# Reading an antibody interface with acyl carrier protein

The target is a bacterial acyl carrier protein, a small, acidic protein that carries growing acyl chains during fatty acid synthesis.

Target sequence: MESLRELKDRIRTLVAEQLGLDVAEVDPEANILDDLGADSLDVVELVMILEDEFDIEVPDEAAEAMRTIADFERYVAKQVA

The binder is an antibody Fv with a heavy chain (HC) and a light chain (LC), each numbered sequentially from its first residue.

Starting design: VH: EVQLVESGGGLVQPGGSLRLSCAASEFTLSSYEMSWVRQAPGKGLEWVSVIWPTGSTYYADSVKGRFTISRDNSKNTLYLQMNSLRAEDTGVYYCARGVPPPGLYWGQGTLVTVSS VL: DIQMTQSPSSLSASVGDRVTITCQASQDIDDFLNWYQQKPGKAPKLLIFDATKLQTGVPSRFSASGSGTDFTFTISSLQPEDIATYYCHQDLGHIWTFGQGTRLEIK

The site lies mostly in the target's C-terminal portion, from the loop residues E57 and P59 through helical stretches bearing E61, A65, R74 and K78. Target L4, K8 and E29 also contribute. Every structure and verdict here comes from a model's calculations, and none from an experiment.

Each design makes one substitution in the parent sequence, the best one so far.

## The light chain loops and the edge of CDR-H1

LC I95, in CDR-L3, has no lasting contact with the target. What does LC I95L do?

Prediction: The design ranks about the same, and the parent sequence stays. Leucine makes no steady contact either, so exchanging these similar hydrophobic side chains probably leaves the interface alone.

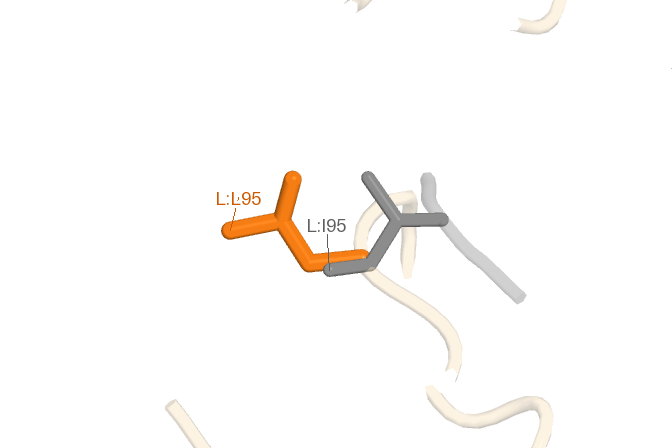
LC I95L, with no target residue near enough to draw; close-ups show old side chains gray, new ones orange and target residues blue. Here and below, any dashes link polar atoms that lie close in one sampled model; the text counts only contacts that most of the models share.

HC S30, in CDR-H1, also lacks a regular partner. How does the long, positive side chain of HC S30R fare?

Prediction: It ranks worse and is dropped. The model cannot place the binder with confidence, so contacts offer no explanation. An acidic target evidently does not reward positive charge everywhere.

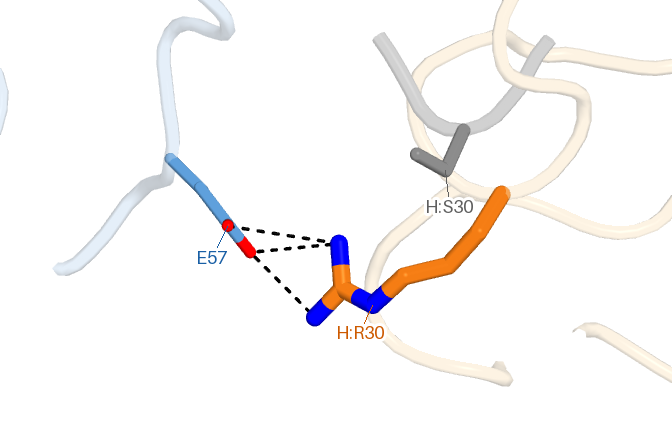
HC S30R beside target E57.

LC D30, in CDR-L1, forms a salt bridge with target K8. What follows from reversing its charge with LC D30K?

Prediction: The modelled interaction gets weaker, and aspartate stays. No reliable pose emerges, but the likely reason is that an attractive pair has become two repelling lysines.

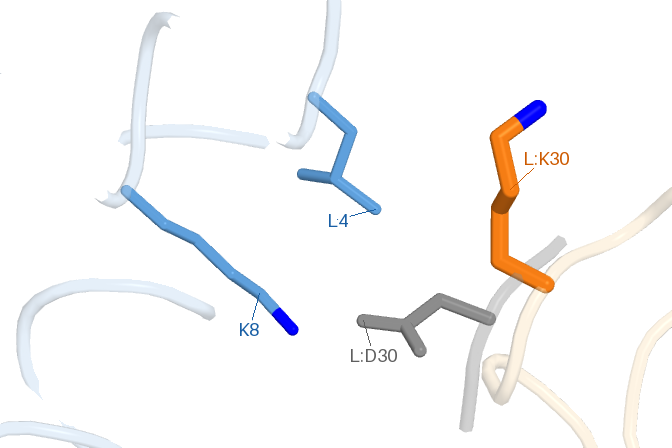
LC D30K with target L4 and K8.

LC F32, in the same loop, rests against target L4, R74 and A77. Can methionine take its place in LC F32M?

Prediction: The substitution is predicted to be harmful and is discarded. The binding geometry becomes uncertain. Methionine is hydrophobic too, but a flexible chain may fit this patch less well than a flat, rigid ring.

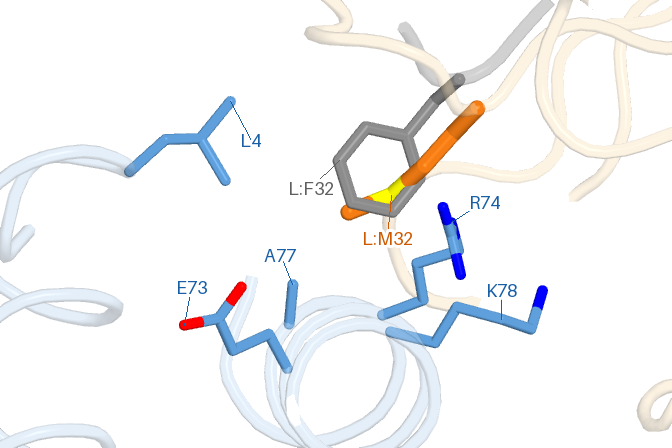
LC F32M among target L4, R74, A77 and K78.

## Around target P59, E61 and K78

HC S31, in CDR-H1, lies against target P59. What happens with the much larger HC S31Y?

Prediction: The ranking hardly moves, so serine remains. Tyrosine packs against target E61 and hydrogen bonds to target E64, while HC T28 loses its hydrogen bonds to target E61 and other contacts shift. Gains and losses appear to cancel.

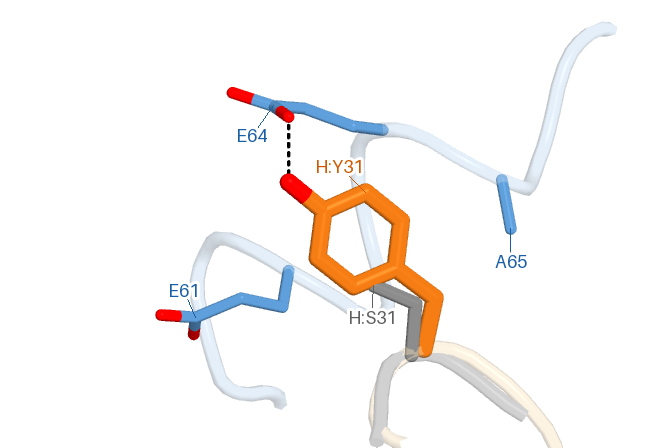
HC S31Y near target E61, E64 and A65, with the old binder laid onto the new pose.

HC W52, in CDR-H2, covers target K78 and Q79. What is the effect of HC W52R?

Prediction: This design ranks worse, and tryptophan is retained. The model settles on no convincing arrangement. Arginine probably gives up a broad packing surface while bringing positive charge close to target K78.

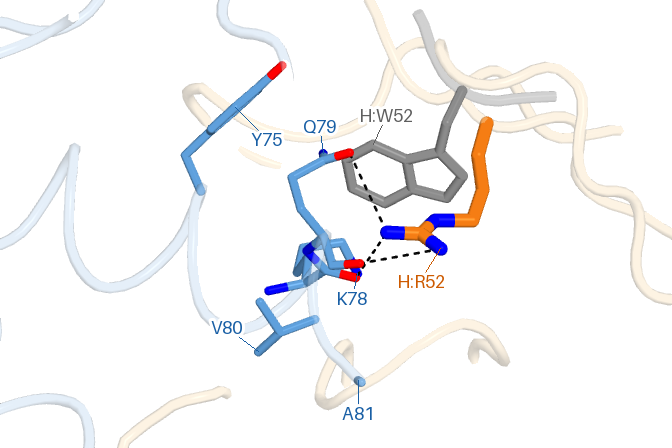
HC W52R with target Y75, K78 and Q79.

HC V99, in CDR-H3, touches target Y75 and K78. What does the added bulk of HC V99W do?

Prediction: It is predicted to be harmless but brings no advantage, so the parent sequence stands. Tryptophan keeps both partners and also reaches target A62 and M66, while HC T28 loses its hydrogen bonds to target E61. There seems to be room here, yet extra contact need not improve the whole interface.

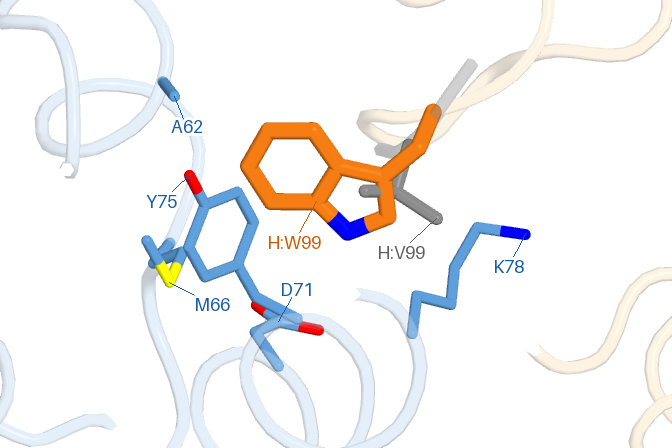
HC V99W among target A62, M66, Y75 and K78.

HC Y32, in CDR-H1, leans on target E61. How does HC Y32I compare?

Prediction: The modelled interaction weakens, and the substitution is set aside. With no dependable pose, the cause is a guess: branched isoleucine may lack the ring's reach or support the loop differently.

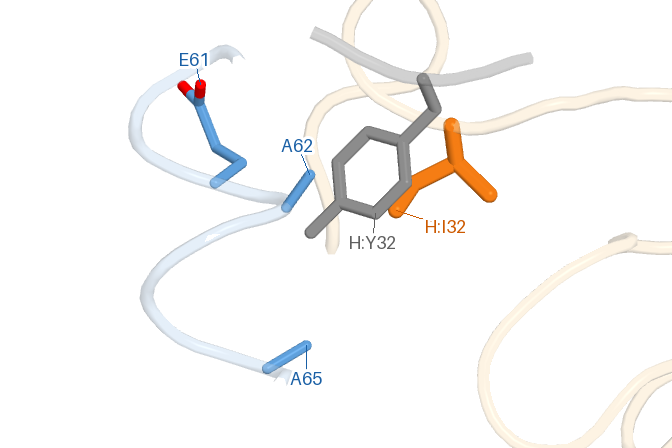
HC Y32I with target E61, A62 and A65.

Return to LC F32 and its partners, target L4, R74 and A77. What if the ring stays and gains a hydroxyl, in LC F32Y?

Prediction: The design ranks worse, with its pose in doubt, and phenylalanine stays. The hydroxyl may be crowded or buried without a partner. Together with the methionine result, this suggests that neither hydrophobicity nor a ring alone is enough.

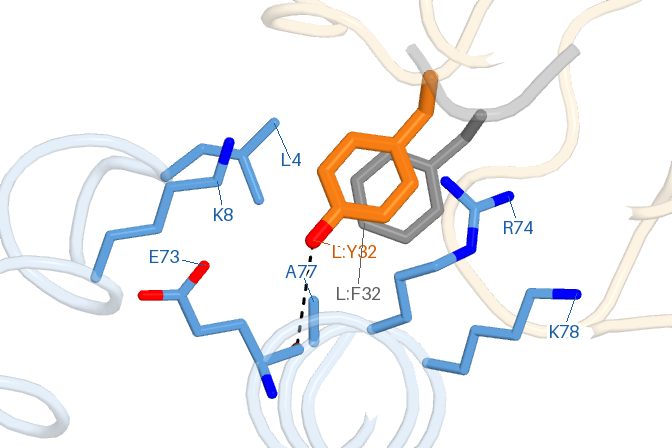
LC F32Y among target L4, R74, A77 and K78.

HC S31 still sits against target P59. What does a negative charge do there, in HC S31E?

Prediction: Glutamate is predicted to be harmful and is not kept. No trustworthy pose is found. Since tyrosine was tolerated, size is an unlikely cause, and repulsion from nearby target E61 is more plausible.

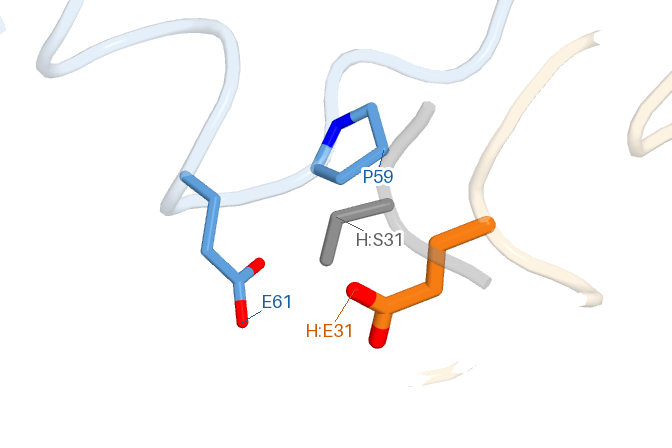
HC S31E beside target P59 and E61.

## CDR-H1 and CDR-L3

HC S30 remains without a steady target contact. What comes of making it hydrophobic with HC S30I?

Prediction: The modelled interaction gets stronger, and this becomes the parent sequence. Isoleucine packs against target E61. HC S31 moves from target P59 to E61, hydrogen bonding to its backbone, and HC Y32 meets target A65, while HC T28 loses its hydrogen bonds to target E61. A compact, nonpolar side chain may seat this loop in a way that arginine does not.

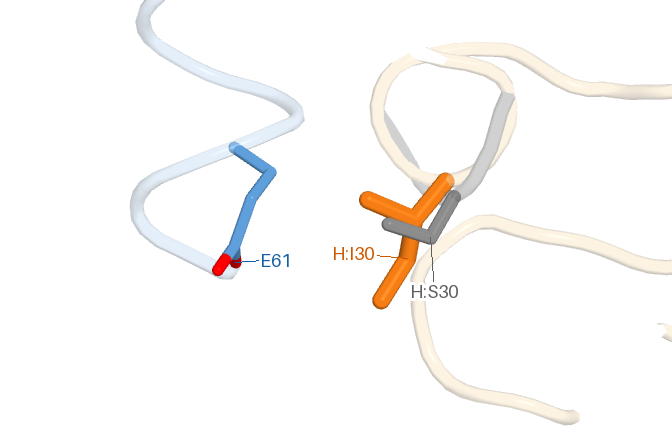
HC S30I against target E61, with the old binder laid onto the new pose.

In this parent sequence, LC H94 in CDR-L3 only grazes target K78 and A81. What does LC H94K change?

Prediction: It ranks better and is carried forward alongside HC S30I. Lysine lies along target Q79 and hydrogen bonds to its backbone. HC P100 and P102 gain contacts with target R74, although the salt bridges from LC D31 to target R74 and from LC D91 to target K78 disappear. Lysine's reach may help, but so may the wider rearrangement.

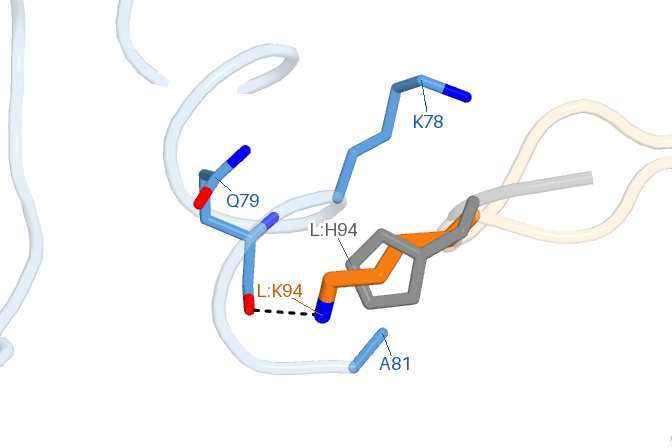
LC H94K with target K78, Q79 and A81.

## CDR-H3 and its neighbouring loops

HC P102, in CDR-H3, now presses against target R74. What is the result of HC P102A?

Prediction: The design ranks far worse, so proline stays. The model no longer finds a credible pose. Alanine offers less surface and frees the backbone, so both packing and loop shape may suffer.

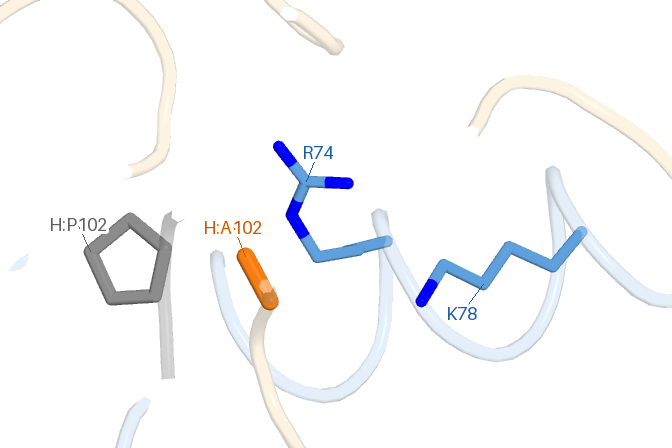
HC P102A near target R74 and K78.

HC T54, in CDR-H2, nestles against target E57 and P59. How does another small polar residue do, in HC T54N?

Prediction: The modelled interaction gets much weaker, and threonine is kept. Asparagine leaves both partners and merely brushes target Q79. HC I30 loses its packing on target E61 and HC W52 its packing on target Y75, although HC T28 regains its hydrogen bonds. Threonine's branched shape and methyl group may help position the heavy chain.

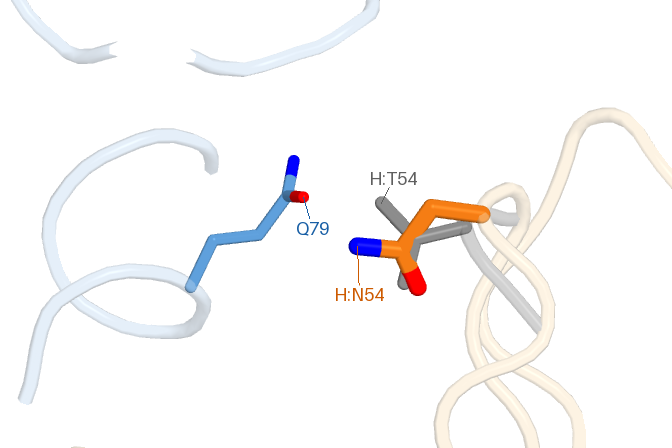
HC T54N near target Q79, with the old binder laid onto the new pose.

HC P100, in CDR-H3, contacts target A65, M66 and D71, and makes a backbone hydrogen bond with target R74. What about HC P100I?

Prediction: It ranks worse and is left behind. Isoleucine still touches target M66 and D71 but loses target A65 and the hydrogen bond. Proline probably holds the backbone in a shape that hydrophobic bulk cannot reproduce.

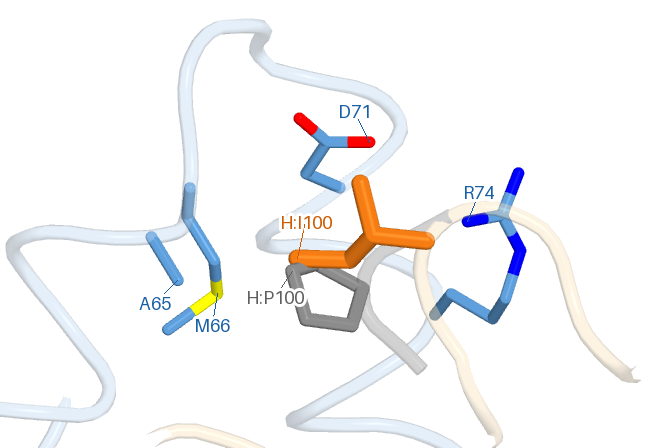
HC P100I among target A65, M66, D71 and R74.

LC D31, in CDR-L1, now forms a salt bridge with target K8. What happens when LC D31I removes its charge?

Prediction: The substitution is predicted to be very harmful, and aspartate remains. Isoleucine finds no stable partner, and HC P100 and P102 lose their contacts with target R74. The salt bridge may therefore help align both chains on the target.

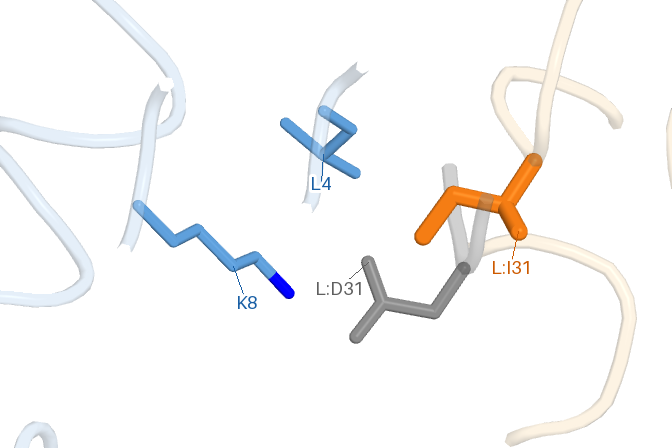
LC D31I with target L4 and K8.

HC P101, in CDR-H3, makes only glancing contact with target R74. What does an aromatic ring do here, in HC P101F?

Prediction: The ranking is essentially unchanged, as is the parent sequence. Phenylalanine also just skims target R74. Unlike its neighbours, this proline seems replaceable, but the ring finds nothing useful to cover.

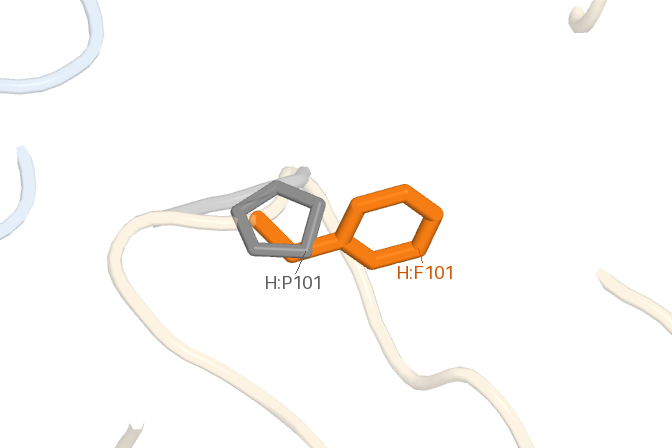
HC P101F, with no target residue near enough to draw.

With HC P101 still hardly touching target R74, how does the charged substitution HC P101R fare?

Prediction: The modelled interaction gets much stronger, and arginine is adopted. It packs against target R67 and D71 and forms a salt bridge with D71. Since phenylalanine changed little, the gain probably comes from reach and complementary charge rather than from bulk or the removal of proline.

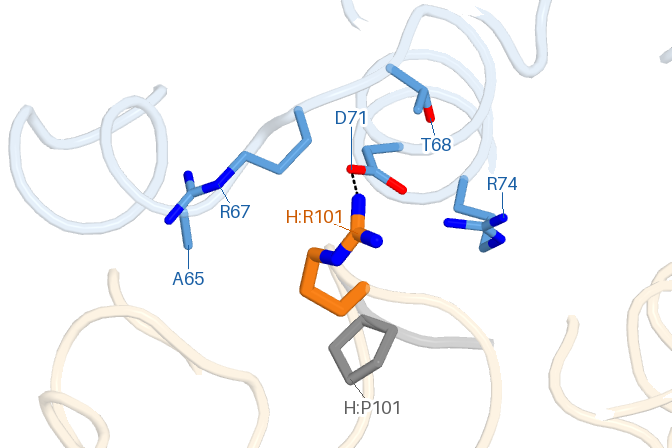
HC P101R among target R67, D71 and R74.

## The whole interface

The best design combines HC S30I/P101R with LC H94K. It ranks far better than the starting design, and its interface is predicted with confidence.

Final design: VH: EVQLVESGGGLVQPGGSLRLSCAASEFTLISYEMSWVRQAPGKGLEWVSVIWPTGSTYYADSVKGRFTISRDNSKNTLYLQMNSLRAEDTGVYYCARGVPRPGLYWGQGTLVTVSS VL: DIQMTQSPSSLSASVGDRVTITCQASQDIDDFLNWYQQKPGKAPKLLIFDATKLQTGVPSRFSASGSGTDFTFTISSLQPEDIATYYCHQDLGKIWTFGQGTRLEIK

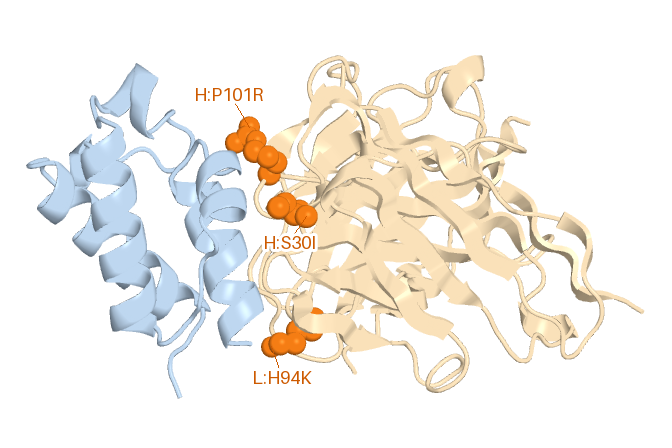
The final complex, with the target pale blue, the binder pale orange and side chains that differ from the start as orange spheres.

What does this target want from a binder? The predictions favor charges matched to local partners: arginine at HC 101 for target D71, and aspartates at LC 30 and 31 for target K8. The modelled salt bridges from HC E33 to target K78, LC D50 to target R74 and LC K53 to target E29 follow that pattern but are untested. Lysine is favored at LC 94, though it has no steady contact in the final model, so its role is uncertain.

For packing, the predictions favor isoleucine at HC 30 against target E61, threonine at HC 54 against target E57 and P59, and prolines at HC 100 and 102 beside target R74. They also favor the existing aromatics: HC Y32, HC W52 over target Y75, K78 and Q79, and LC F32 against target L4, R74 and A77.

Added bulk at HC 31, 99 or 101 brings no predicted gain by itself. The models argue against arginine at HC 30, against like charges facing target K8, E61 or K78, and against assuming that a conservative substitution is safe at LC F32 or HC T54.